The target is dehydrogenase/reductase SDR family member 6.

Target sequence: MASPTGRLSGKRCMVTAAAQGIGRATVEAFLREGAALVVAVDINAEKLNELTSDRVVRRVLDVRDGEGIKALAMDHPDIDVLFNCAG

Starting nanobody, numbered sequentially along the chain: QVQLVESGGGLVQAGGSLRLSCAASGRTFSTYNMGWFRQAPGKEREFVAVVNSYNGKTDYAHSVKGRFTISRDNAKNTVYLQMNSLKPEDTAVYYCAVILDVLNYNPVRYWGQGTQVTVSS

This is the structural model for those sequences.
Amino acid sequence: MASPTGRLSGKRCMVTAAAQGIGRATVEAFLREGAALVVAVDINAEKLNELTSDRVVRRVLDVRDGEGIKALAMDHPDIDVLFNCAG
Amino acid sequence: QVQLVESGGGLVQAGGSLRLSCAASGRTFSTYNMGWFRQAPGKEREFVAVVNSYNGKTDYAHSVKGRFTISRDNAKNTVYLQMNSLKPEDTAVYYCAVILDVLNYNPVRYWGQGTQVTVSS
């Protein structure tokens, strides 16, 4: 994971298990680093909805479900940076 | 990759009703928030209704509340728009849409081809 300030400017990012914990902190850090878009994925809709930035796309999905993973890959083919916080 | 095919449009008298259908391709339909947008001649495409995938919650444009009902059937990969008490100002091309974000409806990922609805006075 890149650490320098502002290095994600213009980048399109995805974070799994993004609703809380390390995943949520990563979404917040990516936004601070200038990410153009962060796709935040979790099963917990209520916690995801706390991420209110206009640069976040909130996907309510179970990444253990193969159809859910296929949807993510098909719907978001232009991701530059993936942080996979889920197992 | 997801194809959306609308049907059910047509000509109807003011005060009448129509039911639009939108069939979606693929196996991922149950993961999508589904919506309807419309575009009248010379105007920008505008939001009409959405139904969320995860809890079935609906939302509507103010101009159609109480008259239009969105619903979905995940077994048939189909979303519906029941339009009652139609007015001439409802005349538009109606587009089915996949909306990925649960909070922001503007980023539509996949659009249908559209179906014409014309309401005569």
């Amino acid at each position: 994971m890149a650490s320098p300030t502002g290095r994600l400017s213009g980048k399109r990012c995805m974070v799994t298990a993004a609703a809380q914990g390390i995943g949520r902190a990563t979404v917040e850090a990516f936004l601070r680093e200038g990410a153009a878009l962060v796709v935040a994925v979790d099963i917990n809709a209520e916690k995801l909805n706390e991420l209110t930035s206009d640069r976040v796309v909130r996907r309510v999905l179970d990444v253990r479900d193969g159809e859910g993973i296929k949807a993510l890959a098909m719907d978001h083919p232009d991701i530059d940076v993936l942080f996979n916080c889920a197992g | 990759q997801v194809q959306l095919v609308e049907s059910g449009g047509g000509l109807v008298q003011a005060g009448g009703s129509l039911r639009l259908s939108c069939a979606a391709s693929g196996r991922t339909f149950s993961t999508y928030n589904m919506g309807w947008f419309r575009q009248a001649p010379g105007k920008e495409r505008e939001f009409v209704a959405v139904v969320n995938s995860y809890n079935g919650k609906t939302d509507y444009a103010h101009s159609v509340k109480g008259r239009f009902t969105i619903s979905r059937d995940n077994a048939k990969n189909t979303v519906y728009l029941q339009m009652n008490s139609l007015k001439p100002e409802d005349t538009a091309v109606y587009y089915c849409a996949v909306i990925l974000d649960v909070l922001n409806y503007n980023p539509v990922r996949y659009w249908g081809q559209g179906t014409q609805v014309t309401v005569s006075s």

All structures and binding outcomes here come from computed models of the complex, not from measurements.

## Mutant 1: Y32P

Y32P is predicted to weaken binding severely. In the starting design, our first reference, Tyr32 of CDR1 rests against target Asp75 and hydrogen-bonds to it. With proline, the binder cannot be placed reliably. Proline removes the donor and restricts the backbone, and either could be responsible.

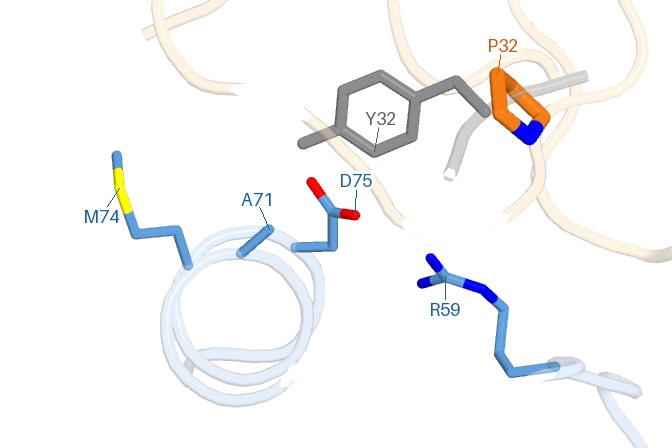
Y32P near target Arg59, Met74 and Asp75, with the old side chain gray, the new one orange and target residues blue. Dashes in these pictures mark polar contacts in a single prediction; the text follows the consensus of the predictions, so the two can differ.

## Mutant 2: T28G+Y54M

With T28G+Y54M, binding is expected to fall below the reference. In CDR1, Gly28 only grazes target Ala71, where threonine had packed. In CDR2, Met54 keeps tyrosine's contacts with target Ala45 and Val60. Binder Val2 leaves target Met74, while new contacts form with target Lys70 and Thr52. Neither substitution can be blamed separately.

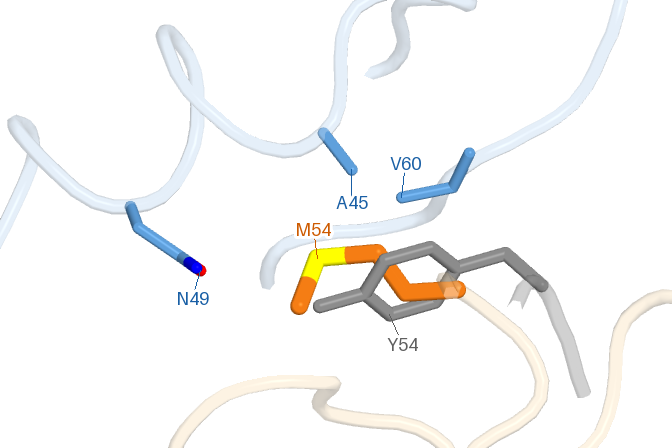
Y54M beside target Ala45, Asn49 and Val60.

## Mutant 3: T28M+T31Y

When T28M+T31Y is introduced, predicted binding is essentially unchanged. Met28 still lies against target Ala71. Thr31, also in CDR1, touched only target Leu61, whereas tyrosine extends to Asp65, Glu67 and Gly68, hydrogen-bonding to Asp65 and the Gly68 backbone. Binder Val2 and Tyr110 lose their packing on target Met74 and Asp75, which may offset the gain. The pair is not kept.

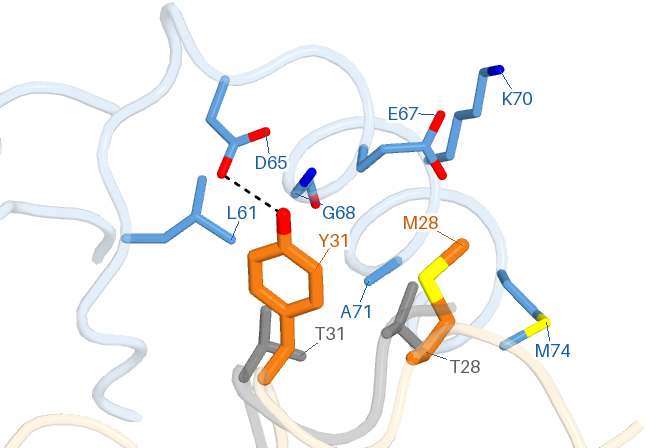
T28M+T31Y with target Leu61, Asp65, Glu67, Gly68 and Ala71.

## Mutant 4: T28N+N104Y

T28N+N104Y has no appreciable effect on modelled binding. In CDR3, Asn104 merely brushed target Arg58; tyrosine packs against it and hydrogen-bonds to the backbone of target Thr52. Meanwhile binder Asn28 loses most of the contact with target Ala71. This looks like an even trade, and the reference stands.

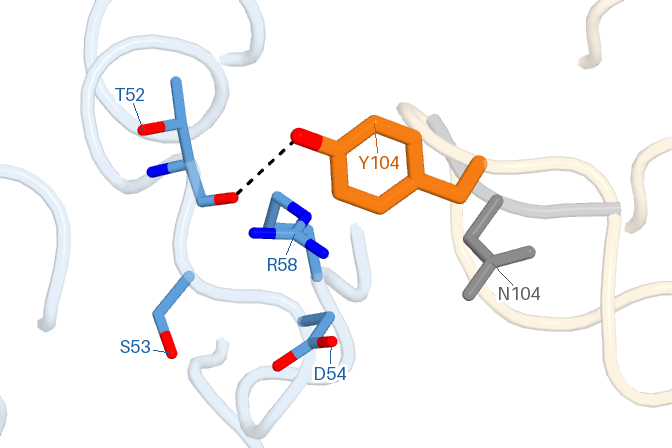
N104Y near target Thr52 and Arg58.

## Mutant 5: L100T+R109Y

For L100T+R109Y, binding is expected to drop far below the reference. These CDR3 positions both contact target Asp75 in the reference. Leu100 also lies against target Arg59, and Arg109 hydrogen-bonds to the target backbone at Met74 and Asp75, at the end of a helix, where carbonyls suit a positive donor. Tyrosine is probably a poor substitute there, but the mutant gives no dependable complex to inspect.

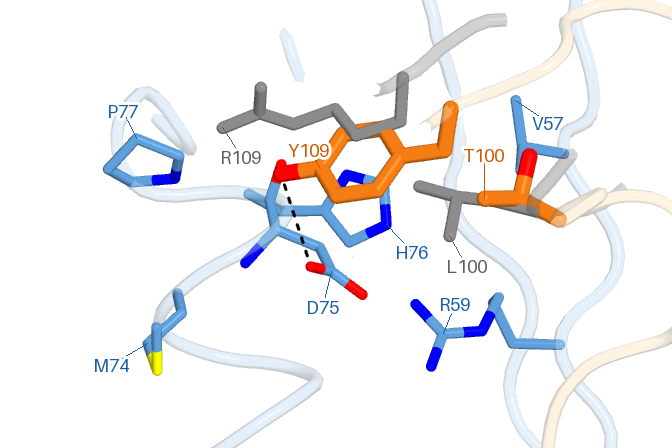
L100T+R109Y around target Arg59, Met74 and Asp75.

## Mutant 6: V102I+L103I

Introducing V102I+L103I improves predicted binding. In CDR3, Ile102 retains valine's packing and main-chain hydrogen bond with target Arg58, and now also reaches Val60 on the same strand. Ile103 contacts target Asn49 and Arg58, just as leucine did. The added nonpolar contact is a plausible reason, although the substitutions are not tested apart. This mutant becomes the reference.

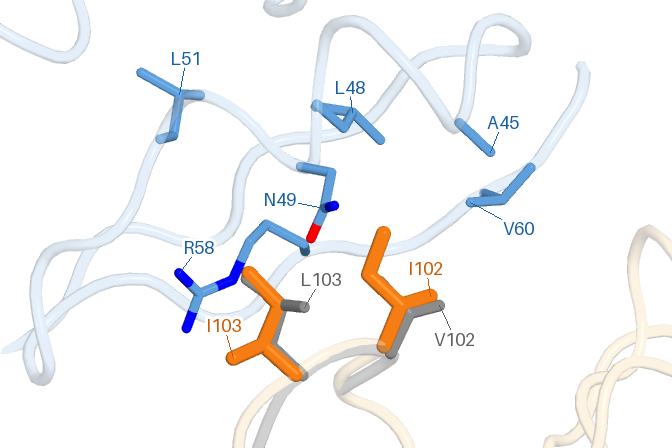
V102I+L103I with target Asn49, Arg58 and Val60.

## Mutant 7: T28E+L100F

T28E+L100F weakens binding in the model. Glu28 gives up the contact with target Ala71. Phe100 keeps target Arg59 and Asp75 and adds His76, but binder Ile102 loses both its backbone hydrogen bond and its packing along the target strand. The larger ring may be levering CDR3 away, though the glutamate could contribute too.

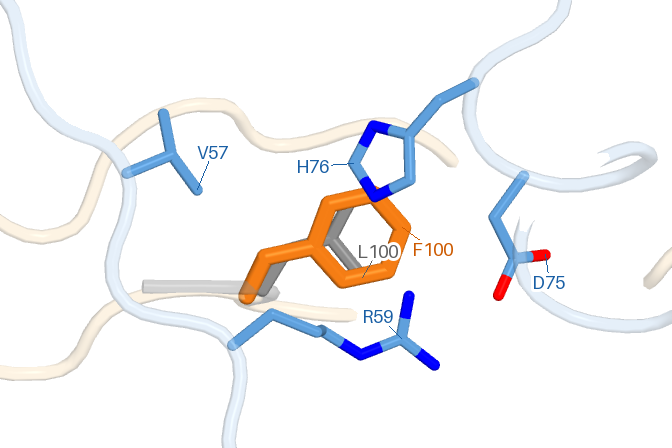
L100F among target Val57, Arg59, Asp75 and His76.

## Mutant 8: T31S

With T31S, binding is expected to decrease relative to the reference. Binder Thr31 sits against target Leu61, which serine scarcely reaches. No other contact changes, so the likely cost in this setting is the missing methyl group, a natural partner for leucine.

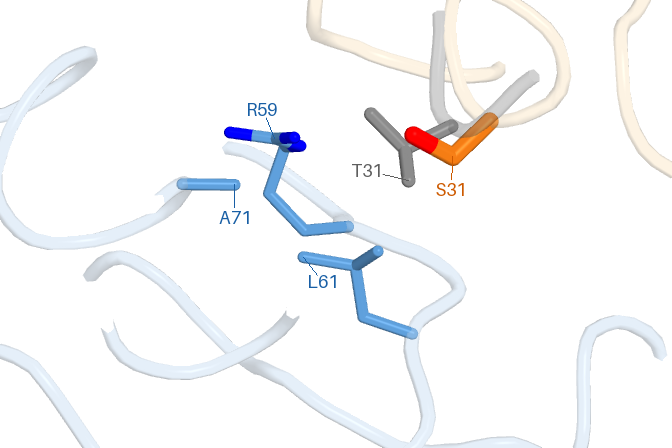
T31S near target Arg59, Leu61 and Ala71.

## Mutant 9: Y32N+S53G

When Y32N+S53G enters the reference, predicted binding improves. Asn32 keeps the hydrogen bond to target Asp75 without the ring's packing, and CDR2 position 53 has no consistent contact before or after. Binder Arg27 now settles against target Ala71 and Met74 and hydrogen-bonds to the Ala71 backbone, while binder Thr28, Thr31 and Leu100 each shed a contact. A rearranged CDR1 may explain the gain, but neither substitution alone can be credited. Both are carried forward.

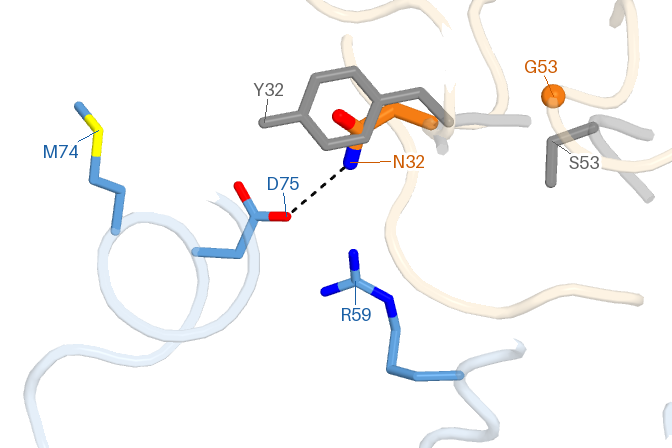
Y32N+S53G with target Arg59, Met74 and Asp75.

## Mutant 10: L100P+I102T

L100P+I102T greatly weakens predicted binding. Leu100 had packed against target Asp75 and His76, whereas proline makes only glancing contacts. Thr102 preserves the backbone bond to target Arg58 and adds a hydrogen bond to Asn49, but loses isoleucine's contacts with Ala45 and Val60. Binder Arg27, Pro107 and Arg109 lose contacts too. A new polar bond apparently cannot repay so much lost packing.

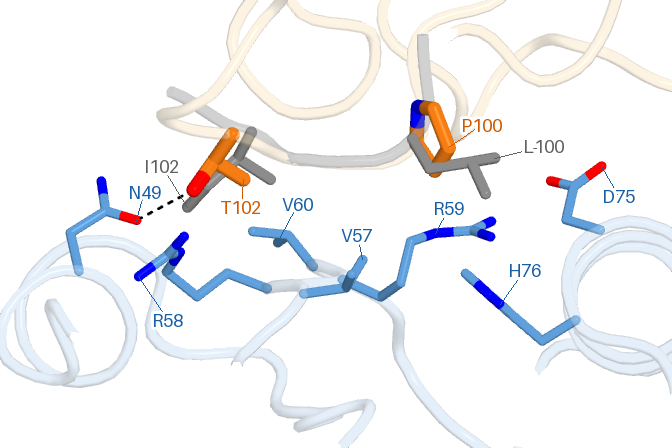
L100P+I102T near target Asn49, Arg58, Val60 and Asp75.

## Mutant 11: R27E

With R27E, binding is expected to fall steeply. In the current reference, Arg27 of CDR1 forms a salt bridge with target Asp75, besides its contacts with Ala71 and Met74. The mutant has no convincing bound arrangement, probably because glutamate turns that attraction into repulsion.

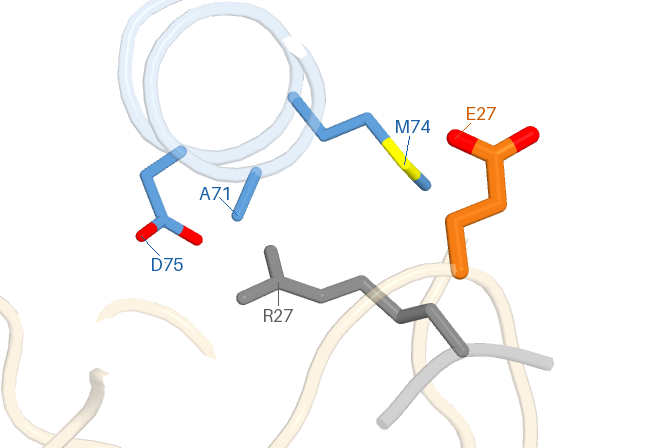
R27E laid onto the earlier design's pose, beside target Ala71, Met74 and Asp75.

## Mutant 12: L100K+R109F

Putting L100K+R109F into the reference sharply weakens modelled binding, and the binder's position becomes uncertain. Lysine brings a positive charge to where leucine packed on target Asp75 and His76, close to target Arg59. The phenylalanine side chain cannot replace Arg109's hydrogen bonds to the target backbone. Either change might be enough.

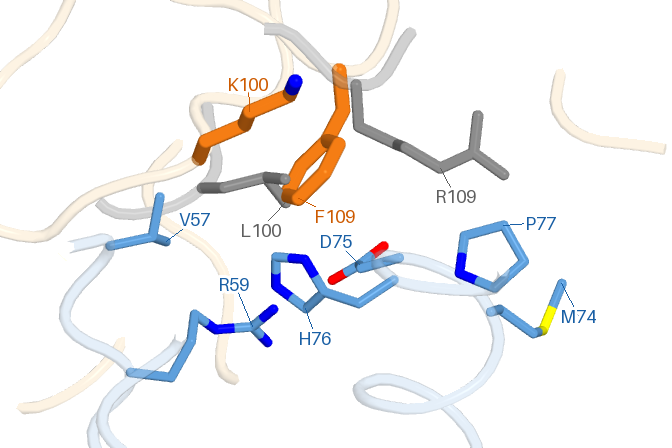
L100K+R109F around target Arg59, Met74, Asp75 and His76.

## Mutant 13: D101W+I103E

D101W+I103E is predicted to weaken binding drastically. Asp101 in CDR3 holds target Arg58 through a salt bridge, packing and a hydrogen bond to its backbone, while Ile103 lies against target Asn49 and Arg58. No trustworthy complex emerges for the mutant. An acid at 103 seemingly cannot make up for a bulky neutral ring at 101, and it may do harm of its own.

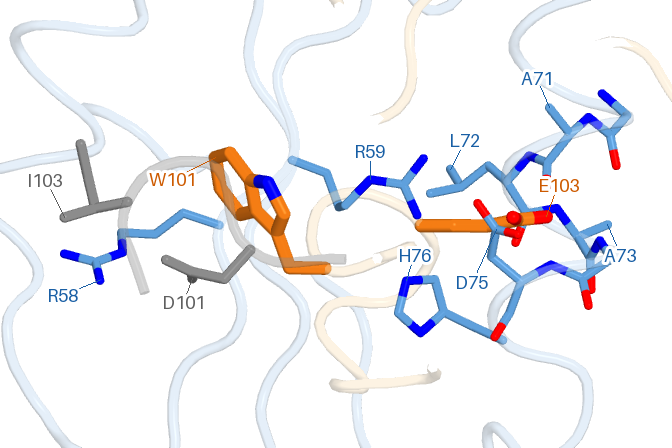
D101W+I103E superposed on the earlier design's pose, with target Arg58, Arg59 and Lys70 through His76.

## Mutant 14: D101Y+I102W

For D101Y+I102W, expected binding is far below the reference, again without a well-defined complex. Tyrosine removes the charge that paired with target Arg58, and tryptophan may be too large for the place Ile102 fills against target Ala45, Arg58 and Val60. The two effects cannot be separated here.

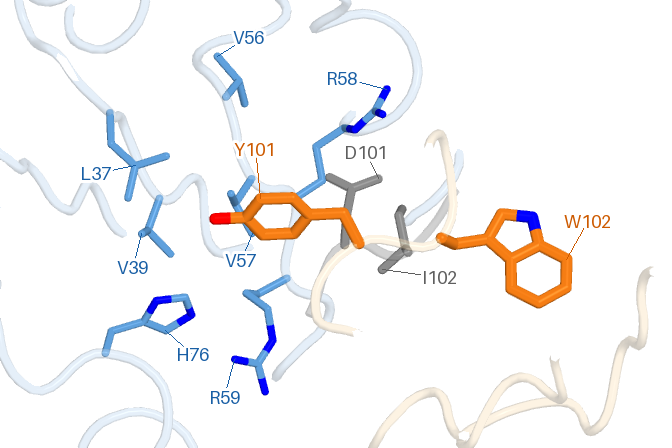
D101Y+I102W laid onto the earlier design's pose, near target Val57, Arg58 and Arg59.

## Mutant 15: D101G

When D101G is introduced alone, predicted binding is greatly weakened, and the model finds no reliable placement. Nothing bulky is added this time, so crowding cannot account for all the results at position 101. Their common feature is loss of the carboxylate that engages target Arg58, although glycine may also loosen the loop.

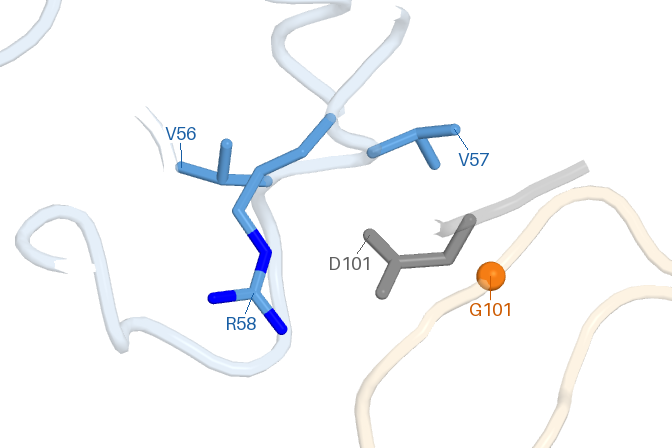
D101G beside target Val56, Val57 and Arg58.

## Mutant 16: R27N

R27N severely weakens computed binding. Asparagine still rests on target Ala71 and Met74, but the Asp75 salt bridge and the bond to the Ala71 backbone are gone. Binder Asn32 switches from target Asp75 to Arg59, and binder Arg109 loses its bond to target Met74. Since a neutral replacement suffers as well as an acidic one, arginine's charge and reach both seem to matter.

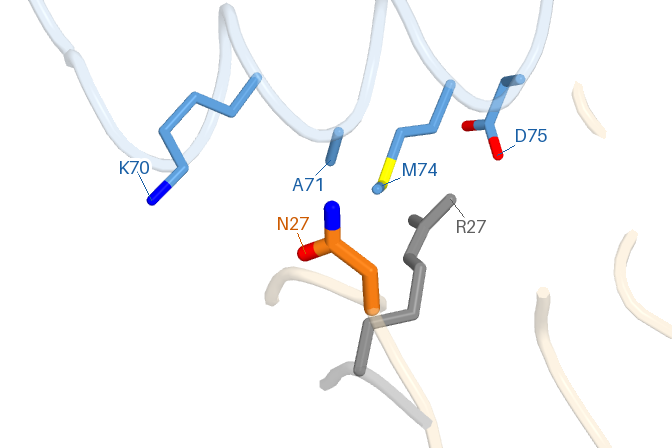
R27N near target Lys70, Ala71, Met74 and Asp75.

## Mutant 17: P107V

With P107V, binding is expected to rise above the reference. Valine at this CDR3 position contacts target Val57, as proline did. The differences lie elsewhere: binder Thr31 gains target Gly68 and binder Leu100 regains target Arg59, while Arg27 loses its hydrogen bond to target Ala71 and Arg109 leaves target Pro77. These exchanges do not clearly explain the gain, though removing the proline ring may let the loop settle better. This mutant becomes the reference.

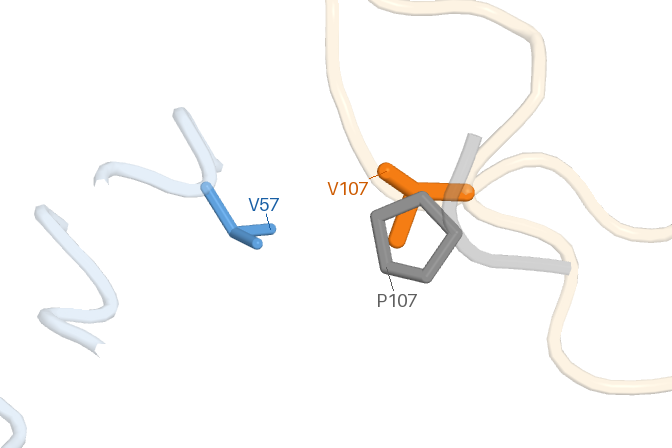
P107V beside target Val57.

## Mutant 18: N33P

Adding N33P leaves predicted binding about level. Neither residue at this CDR1 position makes a lasting contact with the target, which may be why proline is tolerated. Binder Thr31 slips off target Gly68 and binder Asp101 loses its bond to the target Arg58 backbone, at little apparent cost. The substitution is not kept.

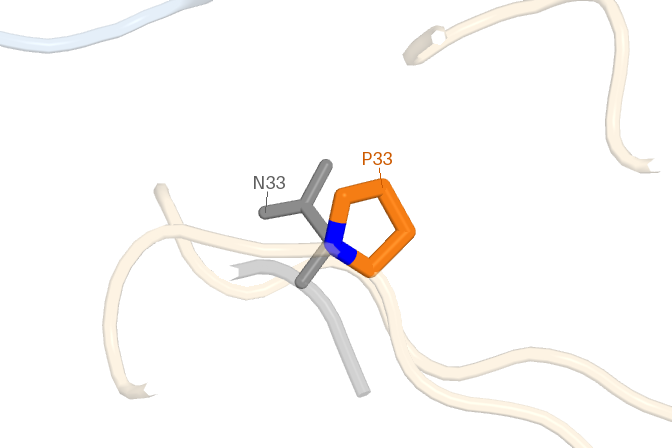
N33P, with no target residue close enough to be drawn.

## Mutant 19: R27N+R109K

R27N+R109K is predicted to weaken binding greatly. Asn27 loses the salt bridge to target Asp75 and only skims Met74. Lys109 keeps the packing and backbone bond at target Asp75, but not arginine's bond to Met74. Binder Asn32 again turns from target Asp75 to Arg59. R27N was already very damaging alone, so this says little about lysine at 109.

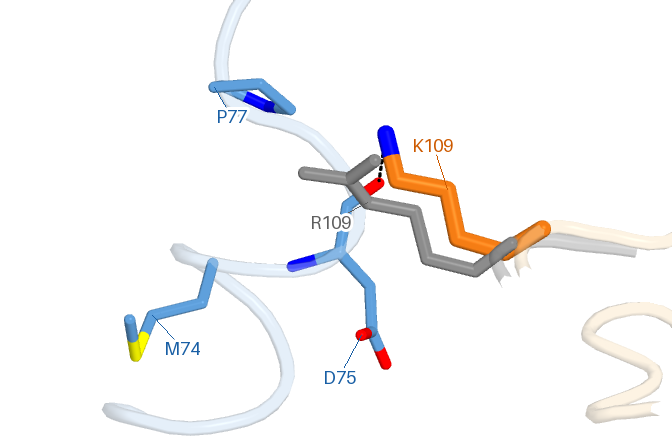
R109K with target Met74, Asp75 and Pro77.

## What this target wants from a binder

The best design is mutant 17, carrying Y32N+S53G+V102I+L103I+P107V. It is predicted to bind far better than the starting nanobody, with a confidently modelled interface.

Final sequence: QVQLVESGGGLVQAGGSLRLSCAASGRTFSTNNMGWFRQAPGKEREFVAVVNGYNGKTDYAHSVKGRFTISRDNAKNTVYLQMNSLKPEDTAVYYCAVILDIINYNVVRYWGQGTQVTVSS

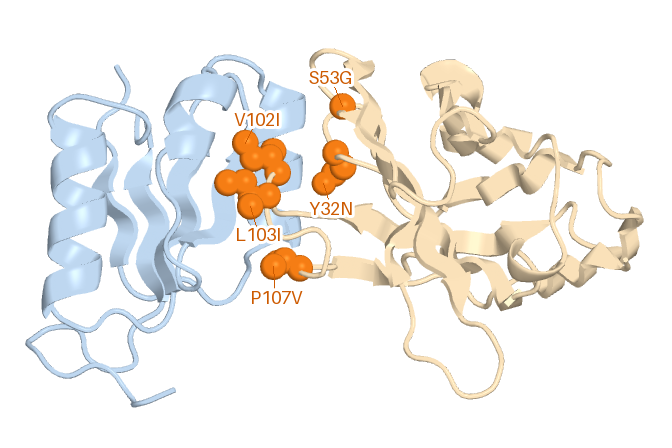
The final complex, with the target pale blue, the binder pale orange and the side chains that differ from the start as orange spheres.

The predictions favor a binder with two oppositely charged anchors: an aspartate at 101 for target Arg58, and an arginine at 27 for target Asp75. Single substitutions support both. Around Asp75 they also favor a hydrogen-bond donor at binder position 32, where asparagine suffices, and an arginine at 109 reaching the target backbone, although position 109 is only ever changed alongside another.

Between and beside these anchors, the models prefer medium-sized aliphatic side chains in CDR3: Leu100 against target Arg59 and Asp75, Ile102 against target Ala45, Arg58 and Val60, Ile103 against target Asn49 and Arg58, and Val107 against target Val57. Every improved design keeps the main-chain hydrogen bond from position 102 to target Arg58. Binder Thr31 and Tyr54 complete the interface, the first on target Gly68 and the second on target Val60 and Leu61, with a hydrogen bond to Asp65.

The predictions argue against removing either anchor's charge, placing proline at 32 or trimming Thr31 to serine. On the less direct evidence of paired substitutions, they also disfavor polar or aromatic residues at 100 and 102, proline at 100 and aromatics at 109. Extra contacts at the rim bring no predicted gain in the pairs tried, so preserving the grip on target Arg58 and Asp75 comes first.